A proline in a loop of Prp, the ribosomal processing cysteine protease of Lactobacillaceae, lies against both chains of the starting antibody Fv. Every structure and outcome here is computed, not measured.

Target: MIQATFEHDDANRIVGFKLTGHADSGPYGSDIVCAAVSALSISTVNGLSTVASVTPIVVSKPDEGGFLSLRMPPVDDYIQERISQALLQSFENGLLDVEKQYSDYILIR

Starting binder: VH: EVQLVESGGGLVQPGGSLRLSCAASGFKSSSYIMHWVRQAPGKGLEWVAYISTSSGSTSYADSVKGRFTISADTSKNTAYLQMNSLRAEDTAVYYCARASPWFPFLPYYWGQGTLVTVSS VL: DIQMTQSPSSLSASVGDRVTITCRASQSISINLAWYQQKPGKAPKLLIYSAFLLNSGVPSRFSGSRSGTDFTLTISSLQPEDFATYYCQQHLSTPLTFGQGTKVEIK

Structure prediction before any mutation:
């Protein structure tokens, strides 16, 4: 099962996320969920850099283990903060939609 | 420690057959994609085929369709490439390379390769 | 099929030099671009994937960037162990396709 964990600060802003889990031998749906989660997460990382002009701290492995960990740096600029949160919230909502359709394969915490 | 070890390469005449094996050890997941990628001497990399061990889905490069068959035996942690109707242009080092369902078309770990020489 | 056009085919450089290698996709691949390093007699080693992400254990002097369908691998300060052939590969779809390679040689 894929695990997605979002970290929030005291103002309920998303300040990080972590994606982990293994694709097991099993139903065809596991390949689709991994592909969807991968596409959404990498697009969000890219958007934080190219659209929000924010450089997050990213740790990633392309193997079957822990896949992607992101932590936001301090963001003092109001516009950069707004764009960053829109991207991160859109990502979280996208994963919740995947979980709704494929609840046996992914869990959002 | 993870390993991918290719075997079964050698010298074969045009029209002949070979079966390559890719034995995996040390990997934790049984759900993965195995690719075969080849490299002719002094040339670049050419993708040959893949198999998904979870779905059994396969795909082949046009240059090998109908001649090569990829398979996997997950109980033995081994993938195979059956090569029939071999031609001189199939001469290459053949690598097996493993990808995860996270990145099904991104080989992240490669074996050492096995040489196939197709010559009269 | 998605064609990957890599340039230059070879270059000569000295230790400490900044080296730039480019790769162009024949159509949009979004960020689905990997860079490999290959030394003679060895298998390719994954350096960068998703255009920007460093594989584990890869030195920080390696970086990747993207402008549309143009992708760049940069080595900020070339080291003796970096003399090798470099390949780009699109990882969007089958068939997997590689650039023709760039050989980085000692000047």
């Amino acid at each position: 099962m894929i695990q997605a964990t979002f970290e929030h600060d005291d103002a309920n802003r998303i300040v990080g996320f972590k994606l982990t889990g293994h694709a097991d031998s099993g139903p065809y749906g596991s390949d689709i969920v991994c592909a969807a989660v991968s596409a959404l997460s990498i697009s969000t990382v890219n958007g934080l850099s190219t659209v929000a002009s924010v450089t997050p701290i990213v740790v990633s492995k392309p193997d079957e283990g822990g896949f992607l960990s992101l932590r936001m740096p301090p963001v003092d600029d109001y516009i950069q903060e707004r764009i960053s949160q829109a991207l991160l919230q859109s990502f979280e909502n996208g994963l919740l939609d995947v979980e709704k359709q494929y609840s046996d394969y992914i869990l959002i915490r | 420690e993870v390993q991918l070890v290719e075997s079964g390469g050698g010298l074969v005449q045009p029209g002949g057959s070979l079966r390559l094996s890719c034995a995996a050890s040390g990997f934790k997941s049984s759900s993965y994609i195995m690719h075969w990628v080849r490299q002719a001497p002094g040339k670049g990399l050419e993708w040959v085929a893949y198999i998904s061990t979870s779905s059994g889905s396969t795909s082949y490069a046009d240059s090998v369709k109908g001649r090569f068959t990829i398979s996997a035996d997950t109980s033995k942690n081994t993938a195979y490439l059956q090569m029939n109707s071999l031609r001189a242009e199939d001469t290459a080092v053949y690598y097996c390379a493993r990808a995860s369902p996270w990145f099904p078309f991104l080989p992240y770990y490669w074996g050492q390769g096995t040489l196939v020489t197709v010559s009269s | 099929d998605i064609q990957m056009t890599q340039s230059p085919s070879s270059l000569s450089a000295s230790v400490g030099d900044r080296v730039t290698i480019t790769c162009r996709a024949s159509q949009s691949i979004s960020i689905n671009l990997a860079w490999y390093q290959q030394k003679p007699g060895k298998a390719p080693k994954l350096l960068i994937y998703s255009a920007f992400l460093l594989n584990s254990g890869v030195p920080s002097r390696f970086s990747g960037s993207r402008s549309g369908t143009d992708f760049t691998l940069t080595i900020s300060s070339l080291q003796p162990e970096d003399f090798a052939t470099y390949y780009c590969q699109q990882h969007l779809s089958t068939p997997l396709t590689f650039g023709q390679g760039t050989k980085v040689e000692i000047k």

HC and LC mark the binder's heavy and light chains, each numbered sequentially. The proline, target P62, is followed by acidic D63 and E64, and all three meet CDR-H3. The binder also covers target I42 and N46 on a helix and F67 on a strand.

## Candidate 1

Q: Were the binder to carry HC Y108R, how would it fare against the starting design?

A: Likely far worse. In CDR-H3, HC Y108 lies against target P62, D63 and E64 and hydrogen-bonds to E64. Arginine yields no reliable model of the complex, suggesting that a complementary charge cannot replace the ring's fit.

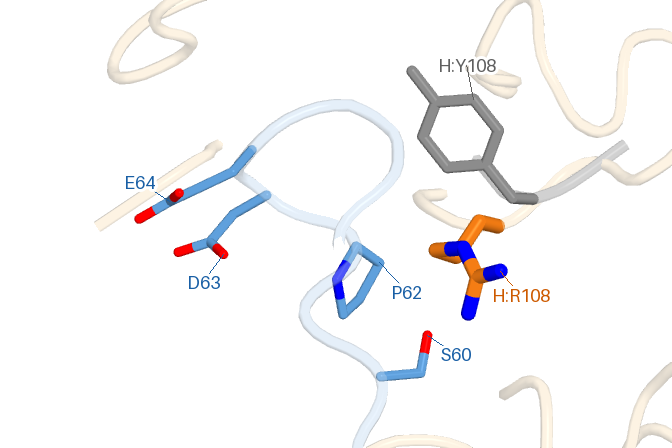
HC Y108R by target S60 and P62 to E64, with the old side chain gray, the new one orange and target residues blue. Only one of the repeated predictions is pictured each time, with dashes for its possible hydrogen bonds; the text counts only contacts that most of the models share.

## Candidate 2

Q: Is binding preserved, improved or reduced following HC S30P + HC F103S?

A: Greatly reduced, by prediction, with no dependable placement. HC S30 in CDR-H1 has no lasting contact, whereas HC F103 in CDR-H3 nestles among hydrophobic target I42, P62 and F67. Losing that ring is the likelier cause, though the proline may contribute.

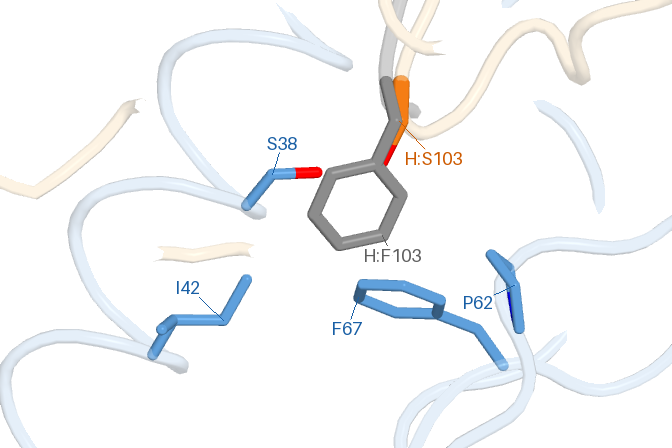
HC F103S with target S38, I42, P62 and F67.

## Candidate 3

Q: Does HC S100Y make this binder stickier?

A: No, it is predicted to be much less sticky. HC S100 in CDR-H3 hydrogen-bonds to the backbone of target P62 and fits against D63 and E64. Tyrosine is probably too bulky for so close an approach, and the binding mode becomes uncertain.

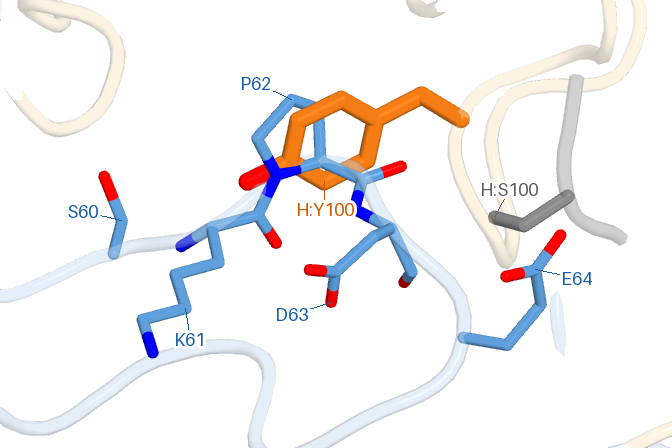
HC S100Y laid onto the earlier pose, beside target S60 to E64.

## Candidate 4

Q: How would the binder fare with HC F103G + LC L54V?

A: Likely far worse, with no convincing bound structure. LC L54 in CDR-L2 only grazes target S60, while glycine removes the HC F103 ring from target I42, P62 and F67. Suspicion again falls on the lost ring, although its effect is not isolated.

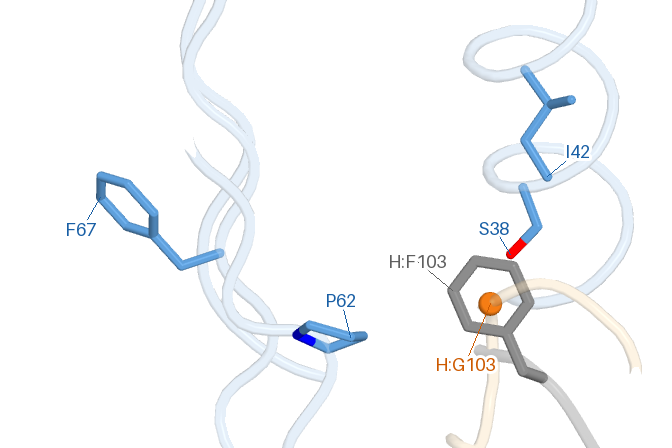
HC F103G with target S38, I42, P62 and F67.

## Candidate 5

Q: What becomes of binding following HC S100T + HC Y108N?

A: Predicted binding falls sharply. Both original residues hydrogen-bond to the target's P62 to E64 stretch, and their replacements cannot be placed reliably. Threonine's extra methyl may crowd the loop, or asparagine may cover too little of it.

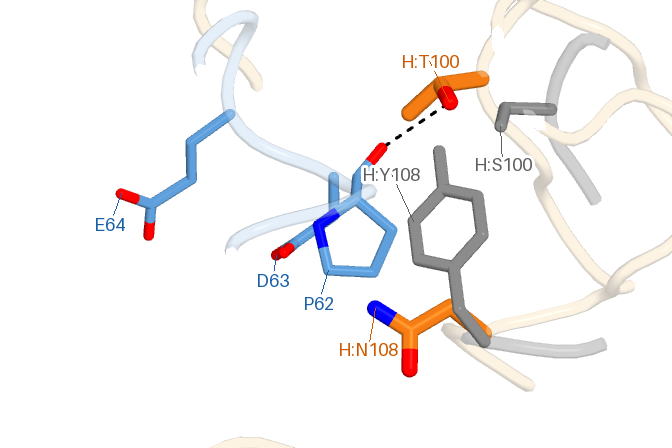
HC S100T + HC Y108N beside target P62, D63 and E64.

## Candidate 6

Q: Does HC Y108H make the binder stickier?

A: No, it is computed to be far less sticky, and its position on the target is unresolved. Histidine keeps an aromatic ring but is shorter, so it probably cannot both cover target P62 and reach E64 as tyrosine does.

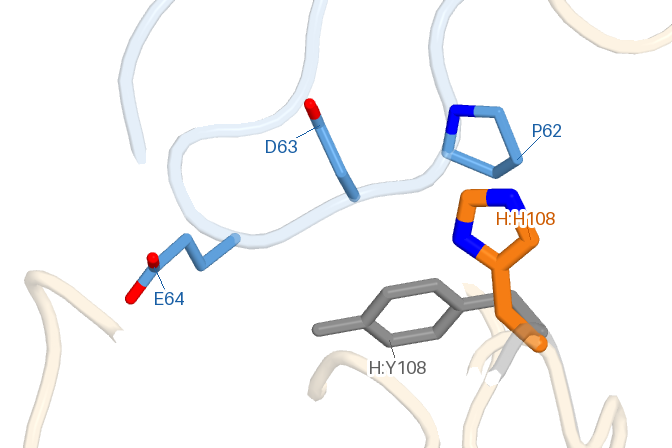
HC Y108H beside target P62, D63 and E64.

## Candidate 7

Q: Were the binder to carry HC R98Y, how would it compare?

A: Likely worse, so the starting sequence remains the working design. HC R98, at the base of CDR-H3, forms a salt bridge with target E64. Neutral tyrosine cannot pair charges, which may explain the decline, though no trustworthy structure emerges.

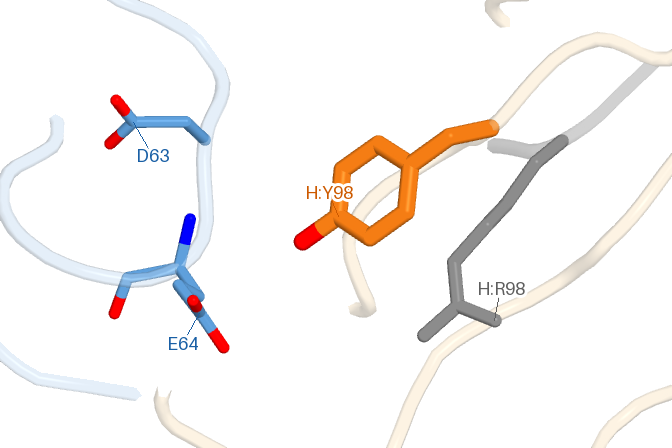
HC R98Y near target D63 and E64.

## Candidate 8

Q: Is binding preserved, improved or reduced following HC S29Y + LC Y49F?

A: Improved, by prediction, and both mutations enter the working design. In CDR-H1, HC S29 touches only target E64, while tyrosine also reaches H22 and G65. Framework LC F49 gives up a hydrogen bond to target S60 but rests against S60 and P62.

Elsewhere, HC F103 meets target S38, HC L106 meets target P62, and HC S31 gains a backbone hydrogen bond to target H22. Broader packing plausibly helps, but neither mutation can be credited alone.

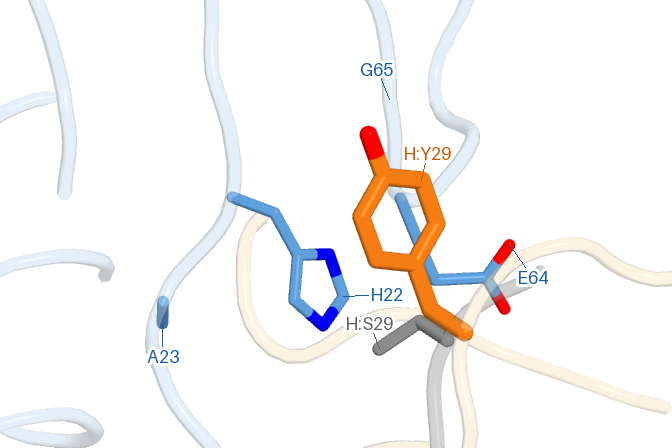
HC S29Y with target H22, A23, E64 and G65.

## Candidate 9

Q: Does HC Y108I make the new working design stickier?

A: No, it is expected to be less sticky. Isoleucine retains target P62 and D63 but loses tyrosine's packing and hydrogen bond with E64, and HC F103 leaves target S38. A new hydrogen bond from HC Y109 to target D63 apparently cannot compensate.

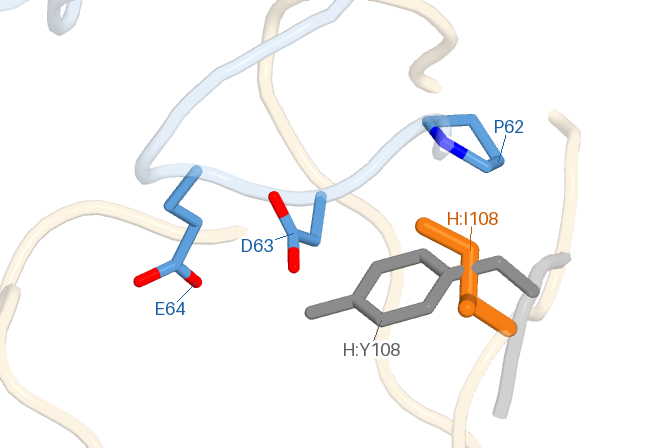
HC Y108I beside target P62, D63 and E64.

## Candidate 10

Q: How would HC S54N fare against the working design?

A: Likely on par, and it is not kept. HC S54 in CDR-H2, initially bonded to target D31, has no persistent contact in the working design. Asparagine hydrogen-bonds to target S30, while HC F103 loses target S38. The new bond may offer little over bonding to water.

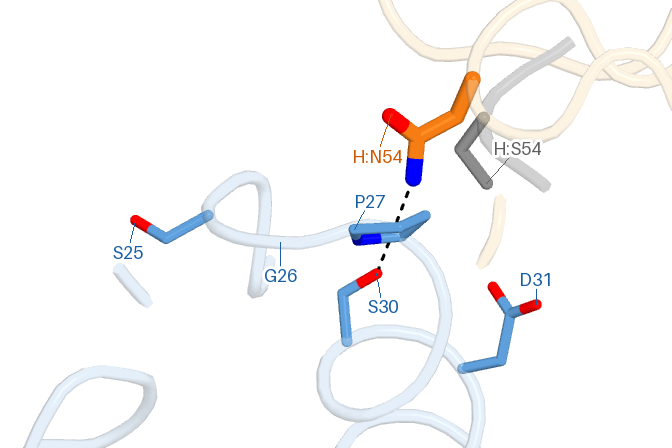
HC S54N near target S25, G26, P27, S30 and D31.

## Candidate 11

Q: What happens to binding following LC F49S + LC L53N?

A: Modelled binding is reduced. Serine only brushes target S60 and P62, which the LC F49 ring covers, and LC position 53 in CDR-L2 trades target I42 for S60. HC S100 also loses its hydrogen bond to target P62. New bonds from HC S30 to target D24 seem insufficient to offset the lost nonpolar packing, though either mutation could be responsible.

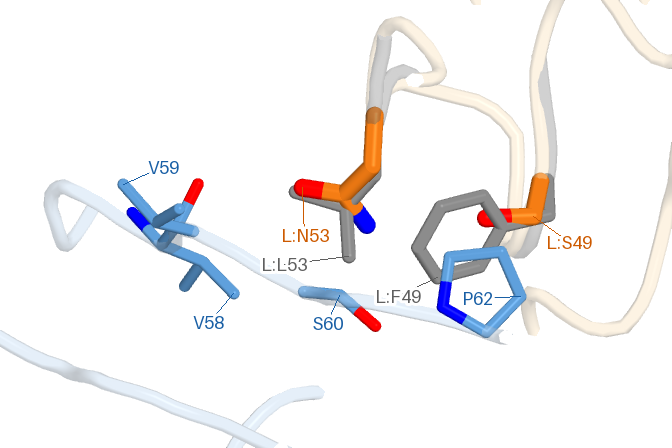
LC F49S + LC L53N by target V58, V59, S60 and P62, with the old binder laid onto the new pose.

## Candidate 12

Q: Does HC Y29S + HC S100H make the binder stickier?

A: No, the prediction is much less sticky. Serine at HC position 29 lets go of target H22, E64 and G65. HC H100 touches target P62 but lacks the backbone hydrogen bond and the contacts with D63 and E64. The binder shifts, perhaps to accommodate histidine, although the two effects cannot be separated.

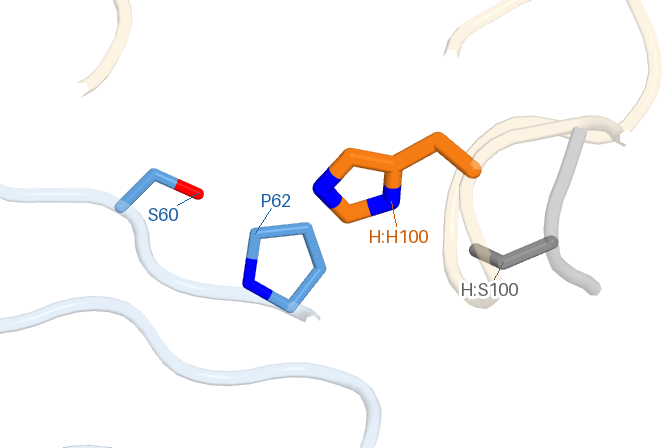
HC S100H by target S60 and P62, with the old binder laid onto the new pose.

## Candidate 13

Q: Were the binder to carry LC L54F, how would it fare?

A: Likely about the same, so leucine stays. Its backbone hydrogen bond to target S60 gives way to a glancing touch. LC I31 gains target N46, while packing elsewhere on target S38, I42 and P62 thins. These contacts do not explain the even result.

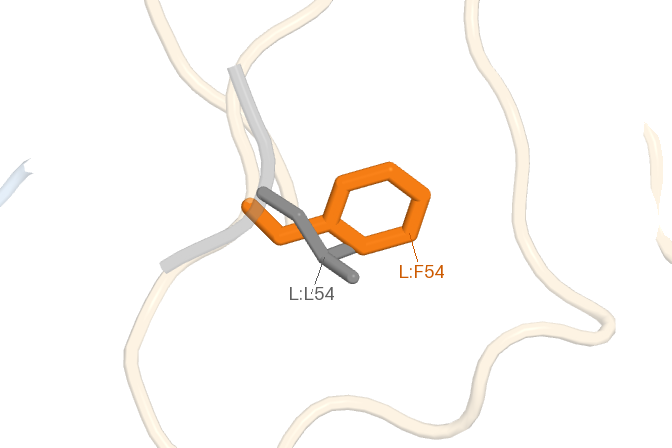
LC L54F, with no target residue close enough to draw.

## Candidate 14

Q: Is binding preserved, improved or reduced following LC I31L?

A: It is predicted to improve, and leucine joins the working design. This CDR-L1 side chain moves from target I42 to N46, a helical turn away, and LC L53 also loses target I42. The two side chains are isomers, so better shape matching is a plausible reason, though the contacts alone show no clear gain.

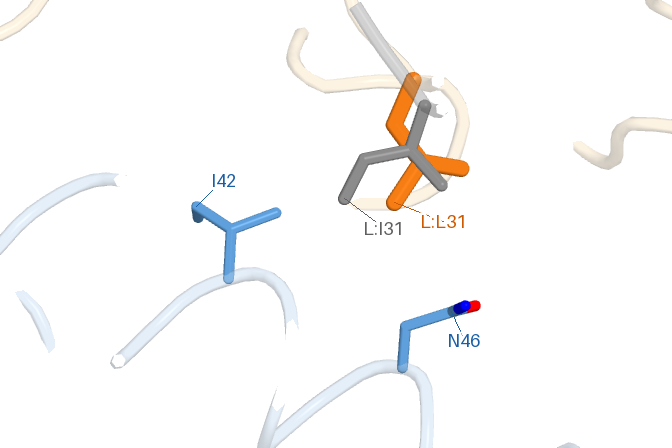
LC I31L with target I42 and N46.

## Candidate 15

Q: Does HC S52R make this binder stickier?

A: Yes, it is computed to be stickier, and the mutation is carried forward. HC S52 in CDR-H2 has no stable target partner, whereas long, positive arginine forms a salt bridge with target D31, the probable source of the gain. HC R98 also adds packing against target E64, and HC S100 hydrogen-bonds to the backbone of target D63.

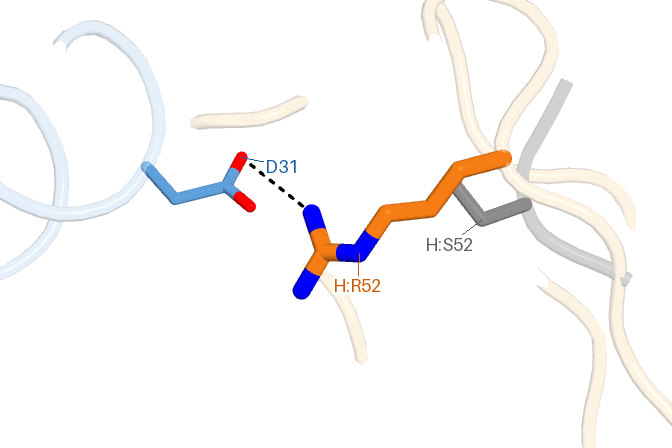
HC S52R with target D31.

## Candidate 16

Q: How would HC K28T fare against the working design?

A: Likely on par, and it is not adopted. Neither lysine nor threonine at this CDR-H1 position consistently reaches the target, which probably explains the indifference.

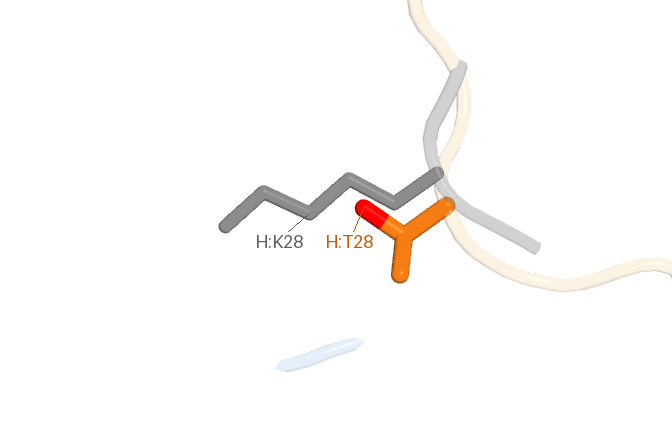
HC K28T, with no target residue close enough to draw.

## The resulting design

The best design carries HC S29Y + HC S52R + LC I31L + LC Y49F. It is predicted to bind far better than the start, with a confidently modelled interface.

Final binder: VH: EVQLVESGGGLVQPGGSLRLSCAASGFKYSSYIMHWVRQAPGKGLEWVAYIRTSSGSTSYADSVKGRFTISADTSKNTAYLQMNSLRAEDTAVYYCARASPWFPFLPYYWGQGTLVTVSS VL: DIQMTQSPSSLSASVGDRVTITCRASQSISLNLAWYQQKPGKAPKLLIFSAFLLNSGVPSRFSGSRSGTDFTLTISSLQPEDFATYYCQQHLSTPLTFGQGTKVEIK

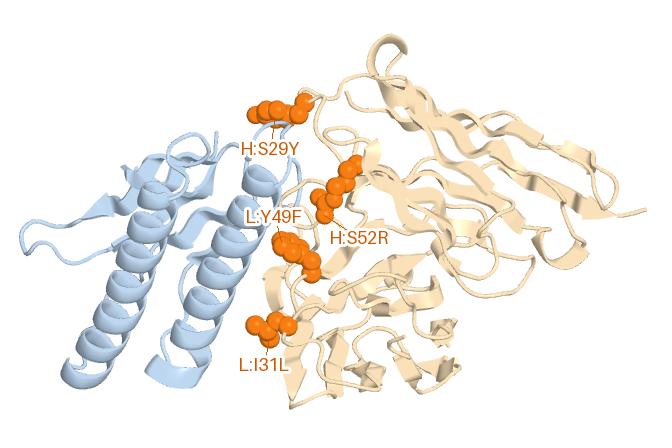
The final complex, with the target pale blue, the binder pale orange and side chains that differ from the start as orange spheres.

## What Prp wants from a binder

The predictions favor a close fit around target P62 to E64: tyrosine at HC 108 for packing and a hydrogen bond, small serine at HC 100 against the backbone, and arginine at HC 98 for charge pairing. Aromatic HC Y29 and LC F49, favored as a pair, flank this loop.

HC F103 bridges target I42, P62 and F67. Neighboring HC W102 packs against target I2, V37 and F67, though no mutation tests its importance. Farther out, the predictions favor leucine at LC 31 against target N46 and arginine at HC 52 opposite target D31.

They argue against replacing HC Y108 or HC R98 and against bulk at HC 100. On the evidence of paired mutations, they also discourage shrinking HC F103 or making LC F49 and LC L53 small and polar.